The target is an FeS-binding protein from Chloroflexota.

Target sequence: MSFLYGGPMSTHQLVRLTYPSNLLRVPVINQLIKEFDITVNILRAQIDAQNGWIDIELSGNMHIVEEAIQWLQNQGVKVEFIKE

Starting antibody Fv, with its heavy (H:) and light (L:) chains each numbered sequentially: VH: EVQLLESGGGLVQPGGSLRLSCAASGFTVSSYAMSWVRQAPGKGLEWVSSILPIRGLTYYADSVKGRFTISRDNSKNTLYLQMNSLRAEDTAVYYCAREPHYGPGGKVSDPVWGQGTTVTVSS VL: QAVLTQPASLSASPGASASLTCTLRSGINVGRSRIYWYQQKPGSPPQYLLRYKSDSRKQQGSGVPSRFSGSKDASANAGILLISGLQSEDEADYYCMIAYQDNLVFGGGTKLTVL

Structure prediction before any mutation:
């Protein structure tokens, strides 16, 4: 029995999020997981007072993951796809 | 005005092939997740396949995997469904649909459906 | 067990309310699911009504009357479409839909009769 975050369970989307300066203090990841039924795994980050990026692994139904990426882009977050 | 117009349905024998087309206007097909959904006579809705905008990933219902192929031609702003090895149970009205999209200002555009095209698989 | 289960039919009087249920399979948490609702009248394609995840995360379809609303019953693991102030034009088939695994999955539909 596969779990509901996508089947096959090995299907994930790795992305780098780069925050504009006005979003560095906004809880974007918290908002993301409240809006979408996805699992977010934080892999690495570099955040200071002026700059921020974070690498995350998005898991779930890929229709939902696509919507989540669109939502991030509409917030003003730069989204880059990371090759596995 | 957003519109979807399906074509290519018809009568075909079991084992045969058809290609359905869905001409889109009022939006760019490659920017949206697009789906085919079918409805057998007197039955409910059944999702068939989707193509997603990011990297063009495709997904299929188990009932059609290996027989159907979803694709798009961005120069013609058209979605396709290539149907091979057709069976009687594939008889249905086939709808083209645009899935919800998160747009500027956080607005989510509504799903849009075409009028459907009828596929009949019968000897 | 079907991923989504809807009763095949429901009858209600004009002016009354109808509560259409969409029950998710055991193992799928309705609280995490965004449930889409569609109306279909004979000879026509489905029409989007609304989608619902929570009271703060819901969306009415463009032009859909406010008497159509979504909710959930967590104890029944079900999404609910409420239609209040029933009118004769509400007589139709109603489908729920969720994203599940690699698929989009529809319920079997409920035929609503307004008499």
């Amino acid at each position: 029995m596969s779990f509901l975050y996508g089947g096959p369970m090995s299907t994930h989307q790795l992305v780098r999020l780069t925050y504009p300066s006005n979003l560095l203090r906004v809880p974007v990841i918290n908002q993301l997981i409240k809006e979408f039924d996805i699992t977010v795994n934080i892999l690495r980050a570099q955040i200071d007072a002026q700059n921020g990026w974070i690498d995350i692994e998005l898991s779930g139904n890929m229709h939902i993951v696509e919507e989540a990426i669109q939502w991030l882009q509409n917030q003003g977050v730069k989204v880059e796809f990371i090759k596995e | 005005e957003v519109q979807l117009l399906e074509s290519g349905g018809g009568l075909v024998q079991p084992g045969g092939s058809l290609r359905l087309s869905c001409a889109a206007s009022g939006f760019t097909v490659s920017s949206y997740a697009m789906s085919w959904v079918r409805q057998a006579p007197g039955k409910g809705l059944e999702w068939v396949s989707s193509i997603l905008p990011i990297r063009g990933l495709t997904y299929y219902a188990d009932s059609v995997k290996g027989r159907f192929t979803i694709s798009r031609d961005n120069s013609k702003n058209t979605l396709y469904l290539q149907m091979n090895s057709l069976r009687a149970e594939d008889t249905a009205v086939y709808y083209c649909a645009r899935e919800p999209h998160y747009g500027p200002g956080g607005k989510v555009s509504d799903p849009v459906w075409g009028q459907g095209t009828t596929v009949t698989v019968s000897s | 067990q079907a991923v989504l289960t809807q009763p095949a039919s429901l009858s209600a009087s004009p002016g009354a309310s109808a509560s259409l249920t969409c029950t998710l399979r055991s193992g799928i948490n309705v609280g995490r699911s965004r449930i889409y609702w569609y109306q279909q009248k004979p000879g026509s394609p489905p029409q989007y009504l609304l989608r619902y995840k929570s009271d703060s995360r819901k969306q009415q379809g463009s032009g859909v009357p406010s008497r159509f609303s979504g909710s959930k019953d967590a104890s029944a693991n079900a999404g609910i479409l409420l239609i209040s102030g029933l009118q004769s034009e509400d007589e139709a088939d109603y489908y729920c839909m969720i994203a599940y695994q690699d698929n989009l999955v529809f319920g079997g539909g409920t035929k609503l009769t307004v008499l």

All structures and binding effects described here were predicted by computation, and none was measured.

## Variant 1: H:I54E/L:R32N

The first variant changed two binder residues. H:Ile54, in CDR-H2, lay against Glu66, Ile69 and Phe81 (target residues carry no prefix), while L:Arg32, in CDR-L1, formed a salt bridge with Asp37.

Next to the starting design, H:I54E/L:R32N was predicted to bind worse, so the start remained the running best. No reliable binding pose emerged. A glutamate beside acidic Glu66 and two hydrophobic residues was plausibly a poor match, but removing the arginine's charge could also have contributed.

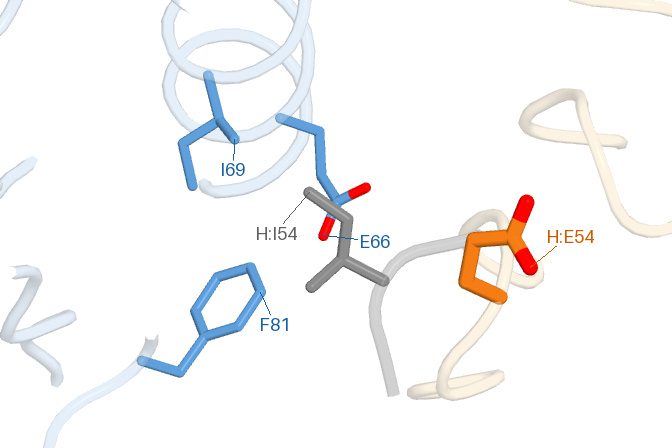
H:I54E laid onto the earlier pose, with the old side chain gray, the new one orange, and target residues Glu66, Ile69 and Phe81 blue. These views use one predicted model apiece and draw its polar contacts as dashes; the text counts only contacts that most of the models share.

## Variant 2: H:P53R

H:Pro53, which rested against Glu66 on a target helix, became arginine. Honestly, H:P53R looked like an improvement in the predictions, and it became the running best.

The new residue made a backbone hydrogen bond with Glu66, although H:His101 lost hold of Gln70. Proline lacks a backbone NH, so the benefit may have come from gaining that donor as much as from placing positive charge near a glutamate.

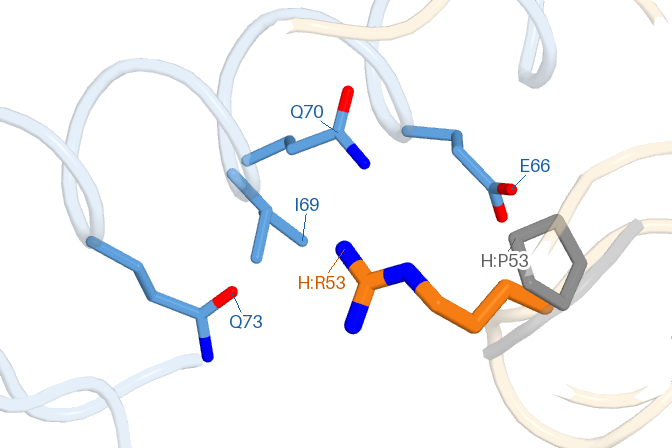
H:P53R with target residues Glu66, Ile69, Gln70 and Gln73.

## Variant 3: H:Y102I

Isoleucine replaced H:Tyr102 in CDR-H3. The tyrosine had nestled among Phe36, Glu67, Gln70 and Trp71, hydrogen-bonded to Glu35, and made backbone hydrogen bonds with Gln70 and Asn74.

The predicted verdict on H:Y102I was a loss. Isoleucine stayed in the pocket but gave up Glu35, Phe36 and Asn74, probably because it lacked both the ring's reach and the hydroxyl.

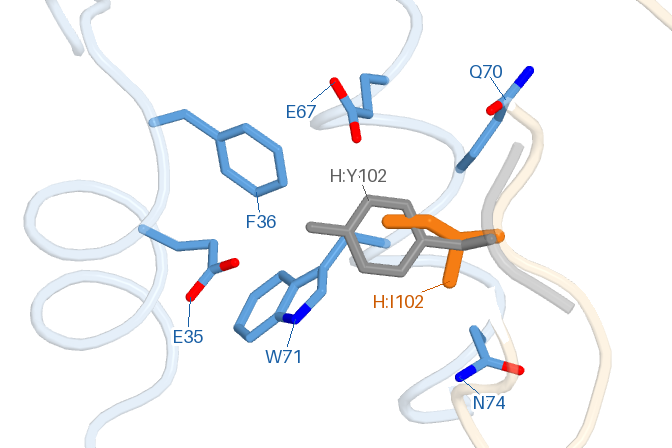
H:Y102I with target residues Glu35, Phe36, Glu67, Gln70, Trp71 and Asn74.

## Variant 4: H:I54F

In the running best, H:Ile54 touched Gln13, Val65, Glu66, Ile69 and Phe81. Changing it to phenylalanine seemed to leave predicted affinity intact, and the mutation was not kept.

The ring preserved those contacts and added Met62. This largely hydrophobic patch apparently had room for a bigger side chain without rewarding it.

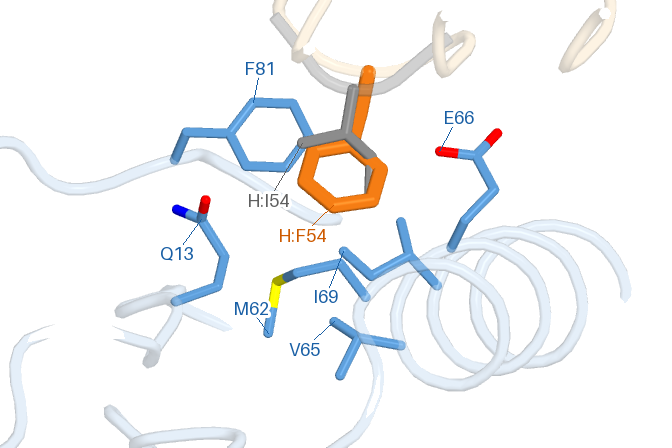
H:I54F with target residues Gln13, Met62, Val65, Glu66, Ile69 and Phe81.

## Variant 5: H:L52T

Threonine replaced H:Leu52, a CDR-H2 residue lying across Met62, His63 and Glu66. Next to the running best, H:L52T was predicted to bind worse.

Threonine still reached Met62 and Glu66, but both it and nearby H:Ser50 lost His63. The shorter, more polar side chain likely covered this stretch of helix less well.

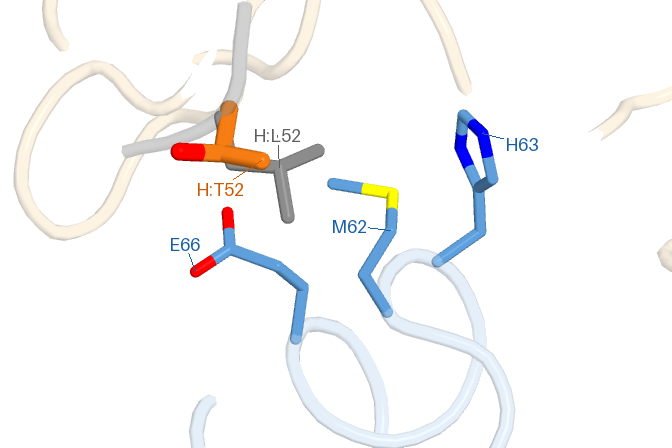
H:L52T with target residues Met62, His63 and Glu66.

## Variant 6: H:Y102F/L:R32K

This pair removed the hydroxyl from H:Tyr102, a partner of Glu35, and put lysine in place of L:Arg32, the partner of Asp37. In the predictions, H:Y102F/L:R32K looked like a step backward.

Phenylalanine only grazed Glu67, and lysine touched Asp37 without a salt bridge. Both mutations were chemically conservative, yet each cost a polar interaction, so either could have been responsible.

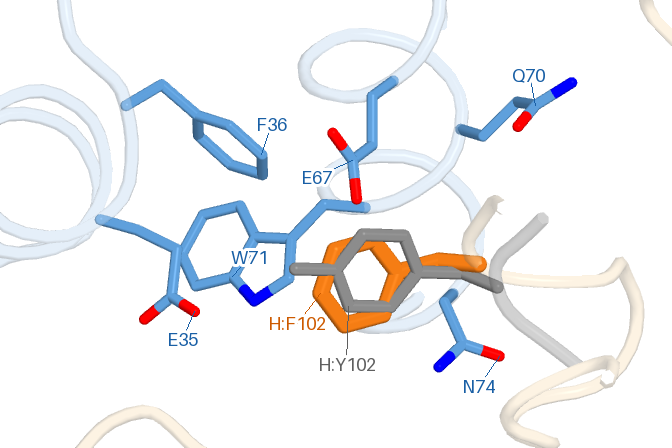
H:Y102F with target residues Glu35, Phe36, Glu67, Gln70, Trp71 and Asn74.

## Variant 7: L:Y36L

L:Tyr36, in CDR-L1, hydrogen-bonded to Glu67 and was changed to leucine. The computed verdict on L:Y36L was neutral, and tyrosine stayed.

Leucine made no consistent contact with the target. The hydrogen bond appeared dispensable, perhaps because Glu67 also had a salt bridge to the framework residue L:Arg51.

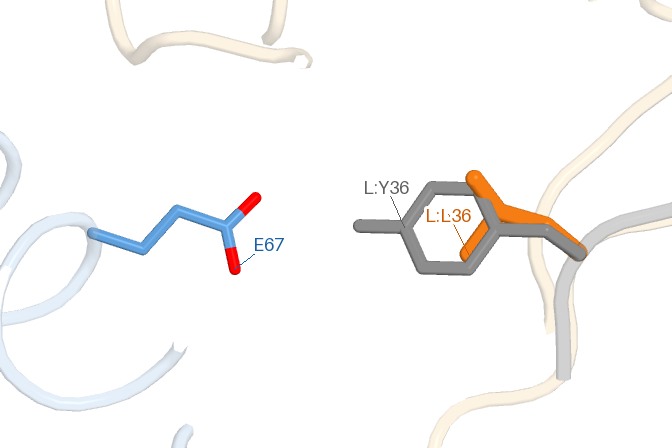
L:Y36L with target residue Glu67.

## Variant 8: H:Y102L

Leucine took the place of H:Tyr102 in the pocket lined by Phe36, Glu67, Gln70 and Trp71. H:Y102L seemed to diminish predicted affinity.

Leucine touched only Trp71 and made none of the tyrosine's hydrogen bonds. As with isoleucine, hydrophobic bulk alone was apparently not enough for a site with both aromatic and polar walls.

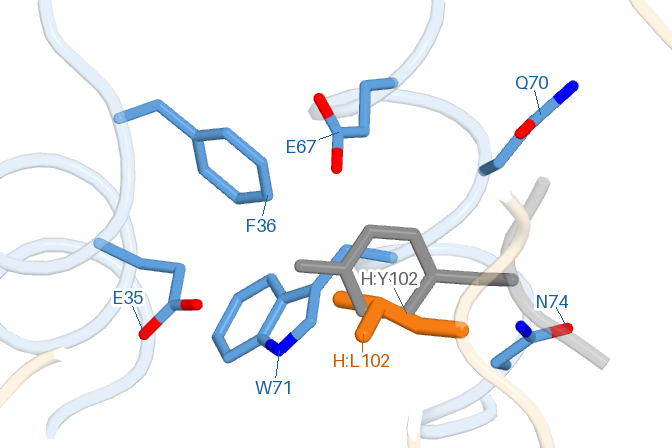
H:Y102L with target residues Glu35, Phe36, Glu67, Gln70, Trp71 and Asn74.

## Variant 9: L:N103G

L:Asn103, in CDR-L3, made a backbone hydrogen bond with Asn61 and was trimmed to glycine. Next to the running best, L:N103G was predicted to bind far better, and it was carried forward with H:P53R.

The backbone bond persisted, and H:His101 regained its hydrogen bond and packing with Gln70. These contacts do not readily explain so large a gain. Glycine may have relieved crowding or allowed a more comfortable loop shape.

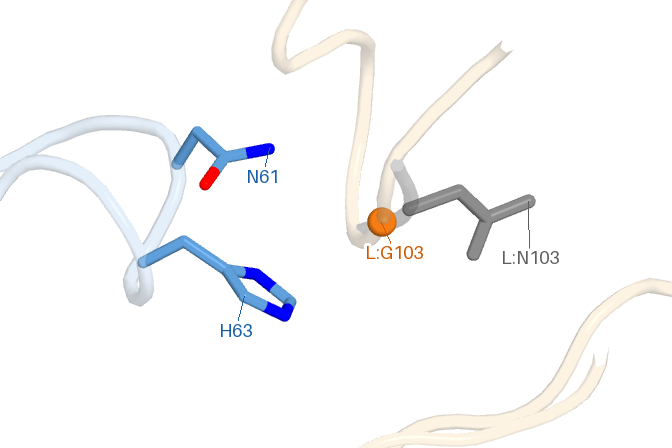
L:N103G with target residues Asn61 and His63.

## Variant 10: H:R55T

Threonine replaced H:Arg55, which reached from CDR-H2 to hydrogen-bond with Gln13 on a target strand. Honestly, H:R55T looked like a large step backward in predicted binding.

Threonine merely brushed Gln13 and Glu66, and H:Ile54 lost contact with Met62. A new bond from H:Arg53 to Gln73 did not compensate. Reaching Gln13 probably required a long hydrogen-bond donor.

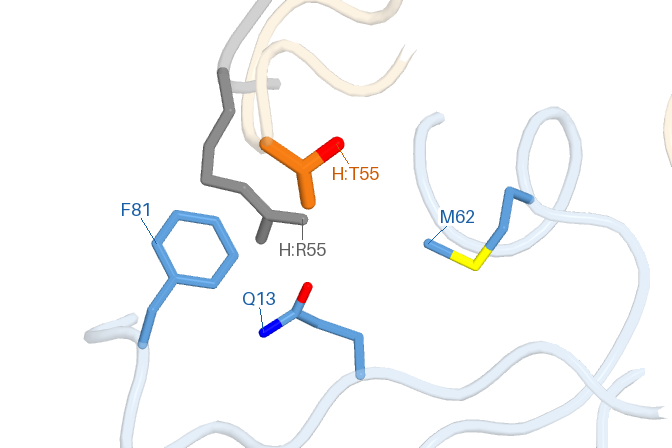
H:R55T with target residues Gln13, Met62 and Phe81.

## Variant 11: L:L104T

L:Leu104, in CDR-L3, leaned against His63 and was changed to threonine. The predicted verdict on L:L104T was a loss.

Threonine had no lasting contact with the target. This echoed H:L52T and suggested that His63 needed side chains from both antibody chains large enough to enclose it.

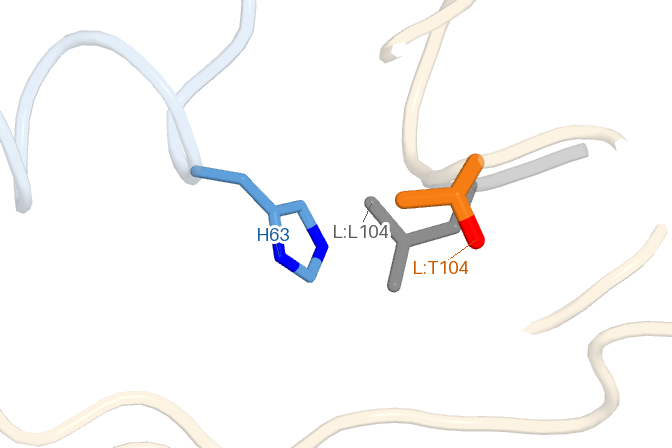
L:L104T with target residue His63.

## Variant 12: H:R53G/L:R57L

Two arginines were replaced together. H:Arg53 had its backbone bond with Glu66 and touched Gln70, while L:Arg57, in CDR-L2, lay along Lys34 and formed a salt bridge with Glu35.

H:R53G/L:R57L seemed to lower predicted affinity. Glycine kept the backbone bond but lost Gln70, and leucine retained only packing against Glu35. Removing two positive charges near glutamates plausibly hurt, though the two effects could not be separated.

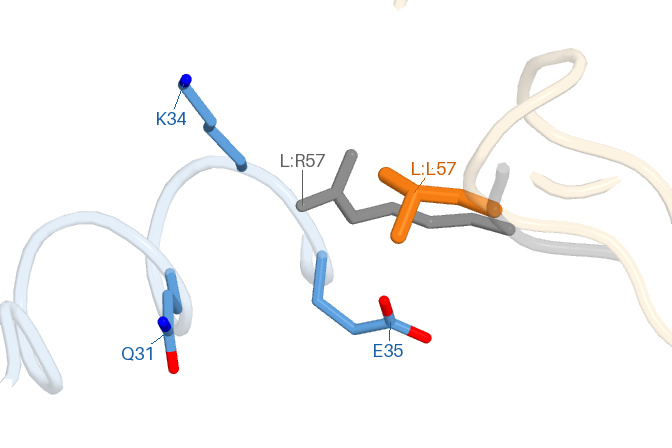
L:R57L with target residues Gln31, Lys34 and Glu35.

## Variant 13: L:Y36K/L:L104H

Lysine replaced L:Tyr36, by now only skimming Glu67, and histidine replaced L:Leu104 beside His63. L:Y36K/L:L104H was predicted to bind about as well as the running best, and neither mutation was kept.

Lysine found no stable partner, while histidine maintained the packing against His63 that threonine had lost. Size may therefore have mattered more than strict hydrophobicity there, although the paired mutations could have offset each other.

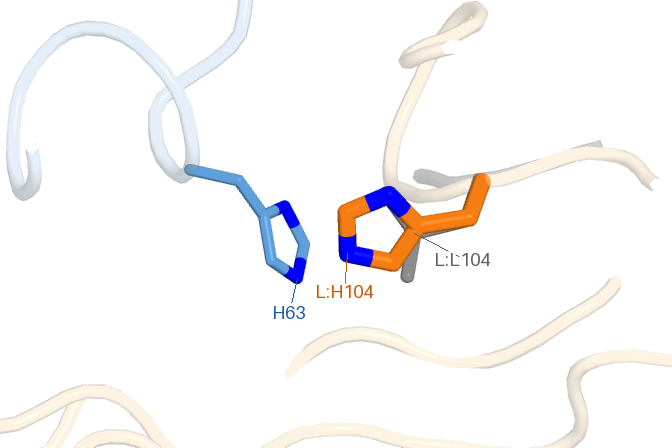
L:L104H with target residue His63.

## Variant 14: H:Y102F

This time the only change was removing the H:Tyr102 hydroxyl, which bonded to Glu35. On its own, H:Y102F still looked like a step backward in the predictions.

The modelled pose shifted, leaving the ring against His63 and Ile64 instead of in its former pocket. The hydroxyl likely helped hold the ring in place.

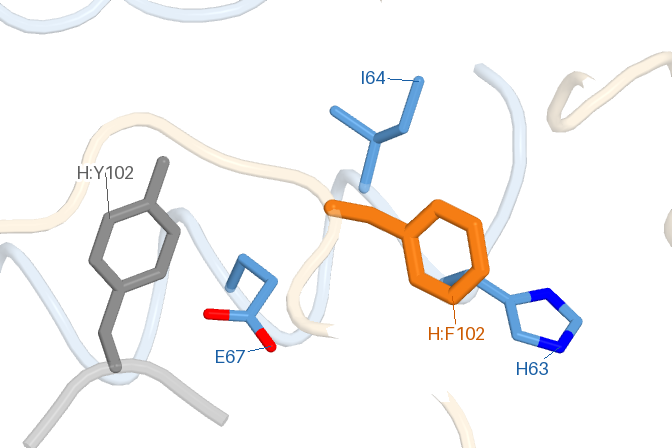
H:Y102F, with the old binder laid onto the new pose, beside target residues His63, Ile64 and Glu67.

## Variant 15: H:L52F/H:P104R

H:Leu52, then touching Met62 and His63, became phenylalanine. H:Pro104, in glancing contact with Asn74 from CDR-H3, became arginine. The computed verdict on H:L52F/H:P104R was a gain, and both joined the running best.

Phenylalanine spanned Met62, His63 and Glu66, while arginine still hardly reached Asn74. Elsewhere, H:Ala33 met Glu66, H:Glu99 packed against His63 and L:Asp102 touched Met9, though L:Arg32 lost its salt bridge. Fuller coverage of the helix is a plausible explanation, but neither mutation was tested alone.

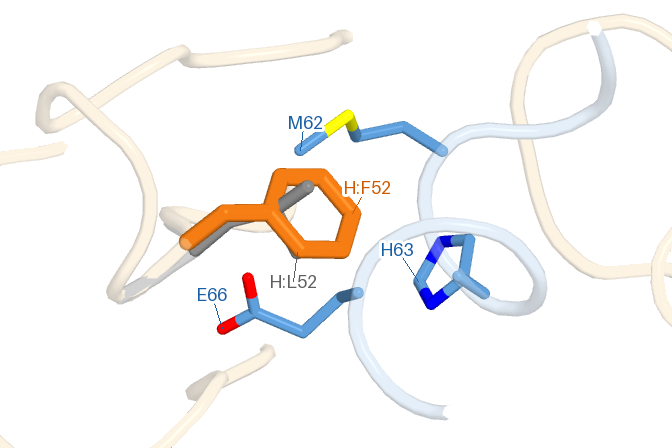
H:L52F with target residues Met62, His63 and Glu66.

## Variant 16: L:G103T

Threonine replaced L:Gly103, whose only contact was the backbone bond with Asn61. L:G103T seemed to diminish predicted affinity.

That bond survived, and although L:Asp102 lost Met9, other contacts formed with His63 and Asp37, leaving no clear explanation. Since glycine outperformed both asparagine and threonine, the loop may have been better off without a side chain here.

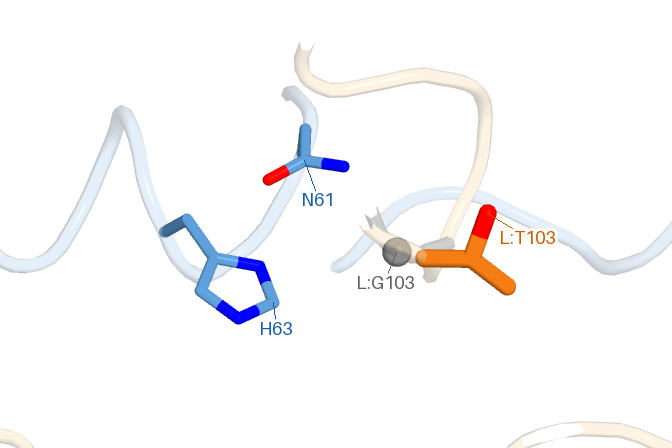
L:G103T with target residues Asn61 and His63.

## Variant 17: H:Y102F/L:R57L

Both mutations altered partners of Glu35, which took a hydrogen bond from H:Tyr102 and a salt bridge from L:Arg57. Next to the running best, H:Y102F/L:R57L was predicted to bind far worse.

Phenylalanine stayed against Glu67, Gln70 and Trp71, and leucine touched Glu35 and Phe36, but both polar links disappeared. L:Arg34 also switched its salt bridge from Glu35 to Glu67. Stripping Glu35 of several partners probably accounted for the size of the loss.

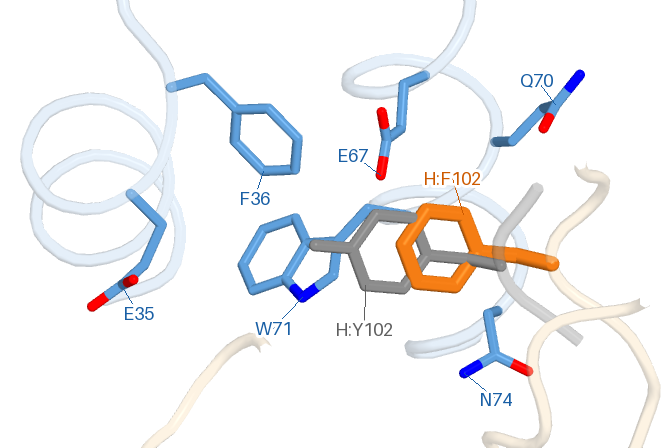
H:Y102F with target residues Glu35, Phe36, Glu67, Gln70, Trp71 and Asn74.

## Variant 18: H:R55Y/L:R51K

H:Arg55, hydrogen-bonded to Gln13, became tyrosine, and L:Arg51, paired with Glu67, became lysine. H:R55Y/L:R51K looked like a major step backward in predicted binding.

Tyrosine lay against Gln13 and Lys83 without the hydrogen bond, and lysine failed to hold Glu67 despite its charge. The result agreed with H:R55T in pointing to the Gln13 bond, though the lost salt bridge may have shared the blame.

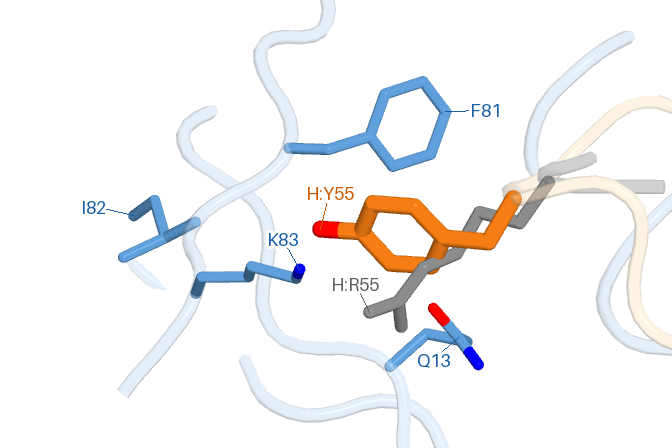
H:R55Y with target residues Gln13, Phe81, Ile82 and Lys83.

## The final design and what the target wants

The best design carried H:L52F/H:P53R/H:P104R/L:N103G. It was predicted to bind far better than the start, with a confidently modelled interface.

Final sequence: VH: EVQLLESGGGLVQPGGSLRLSCAASGFTVSSYAMSWVRQAPGKGLEWVSSIFRIRGLTYYADSVKGRFTISRDNSKNTLYLQMNSLRAEDTAVYYCAREPHYGRGGKVSDPVWGQGTTVTVSS VL: QAVLTQPASLSASPGASASLTCTLRSGINVGRSRIYWYQQKPGSPPQYLLRYKSDSRKQQGSGVPSRFSGSKDASANAGILLISGLQSEDEADYYCMIAYQDGLVFGGGTKLTVL

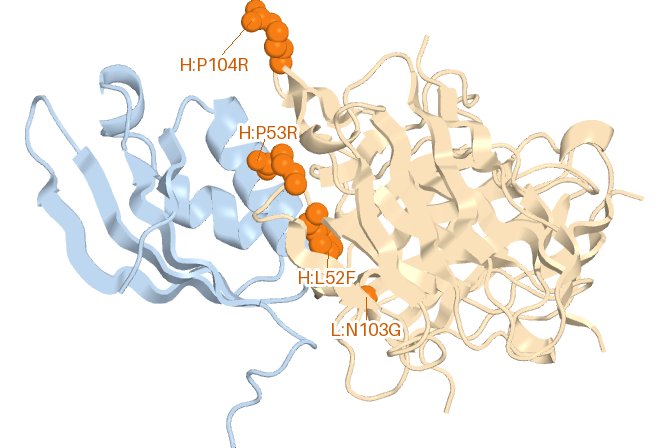
The whole final complex, with the target pale blue, the binder pale orange and the side chains that differ from the start as orange spheres.

The predictions favored keeping H:Tyr102, with its ring against Phe36 and Trp71 and its hydroxyl on Glu35, and H:Arg55 as a long donor to Gln13. They also favored substantial side chains around Met62 and His63, supplied by H:Phe52 and L:Leu104, and a hydrophobic residue, isoleucine or phenylalanine, at H:54. Backbone character seemed to matter too, with glycine preferred at L:103 and arginine over proline at H:53.

Arginines facing the acidic residues, especially L:Arg57 at Glu35 and L:Arg51 at Glu67, looked worth keeping, although that evidence came only from paired mutations, as did the support for H:Phe52 and H:Arg104. L:Tyr36 tolerated change. The predictions argued against purely hydrophobic replacements for H:Tyr102, shrinking the residues around His63, giving up the Gln13 hydrogen bond, and leaving Glu35 short of polar partners.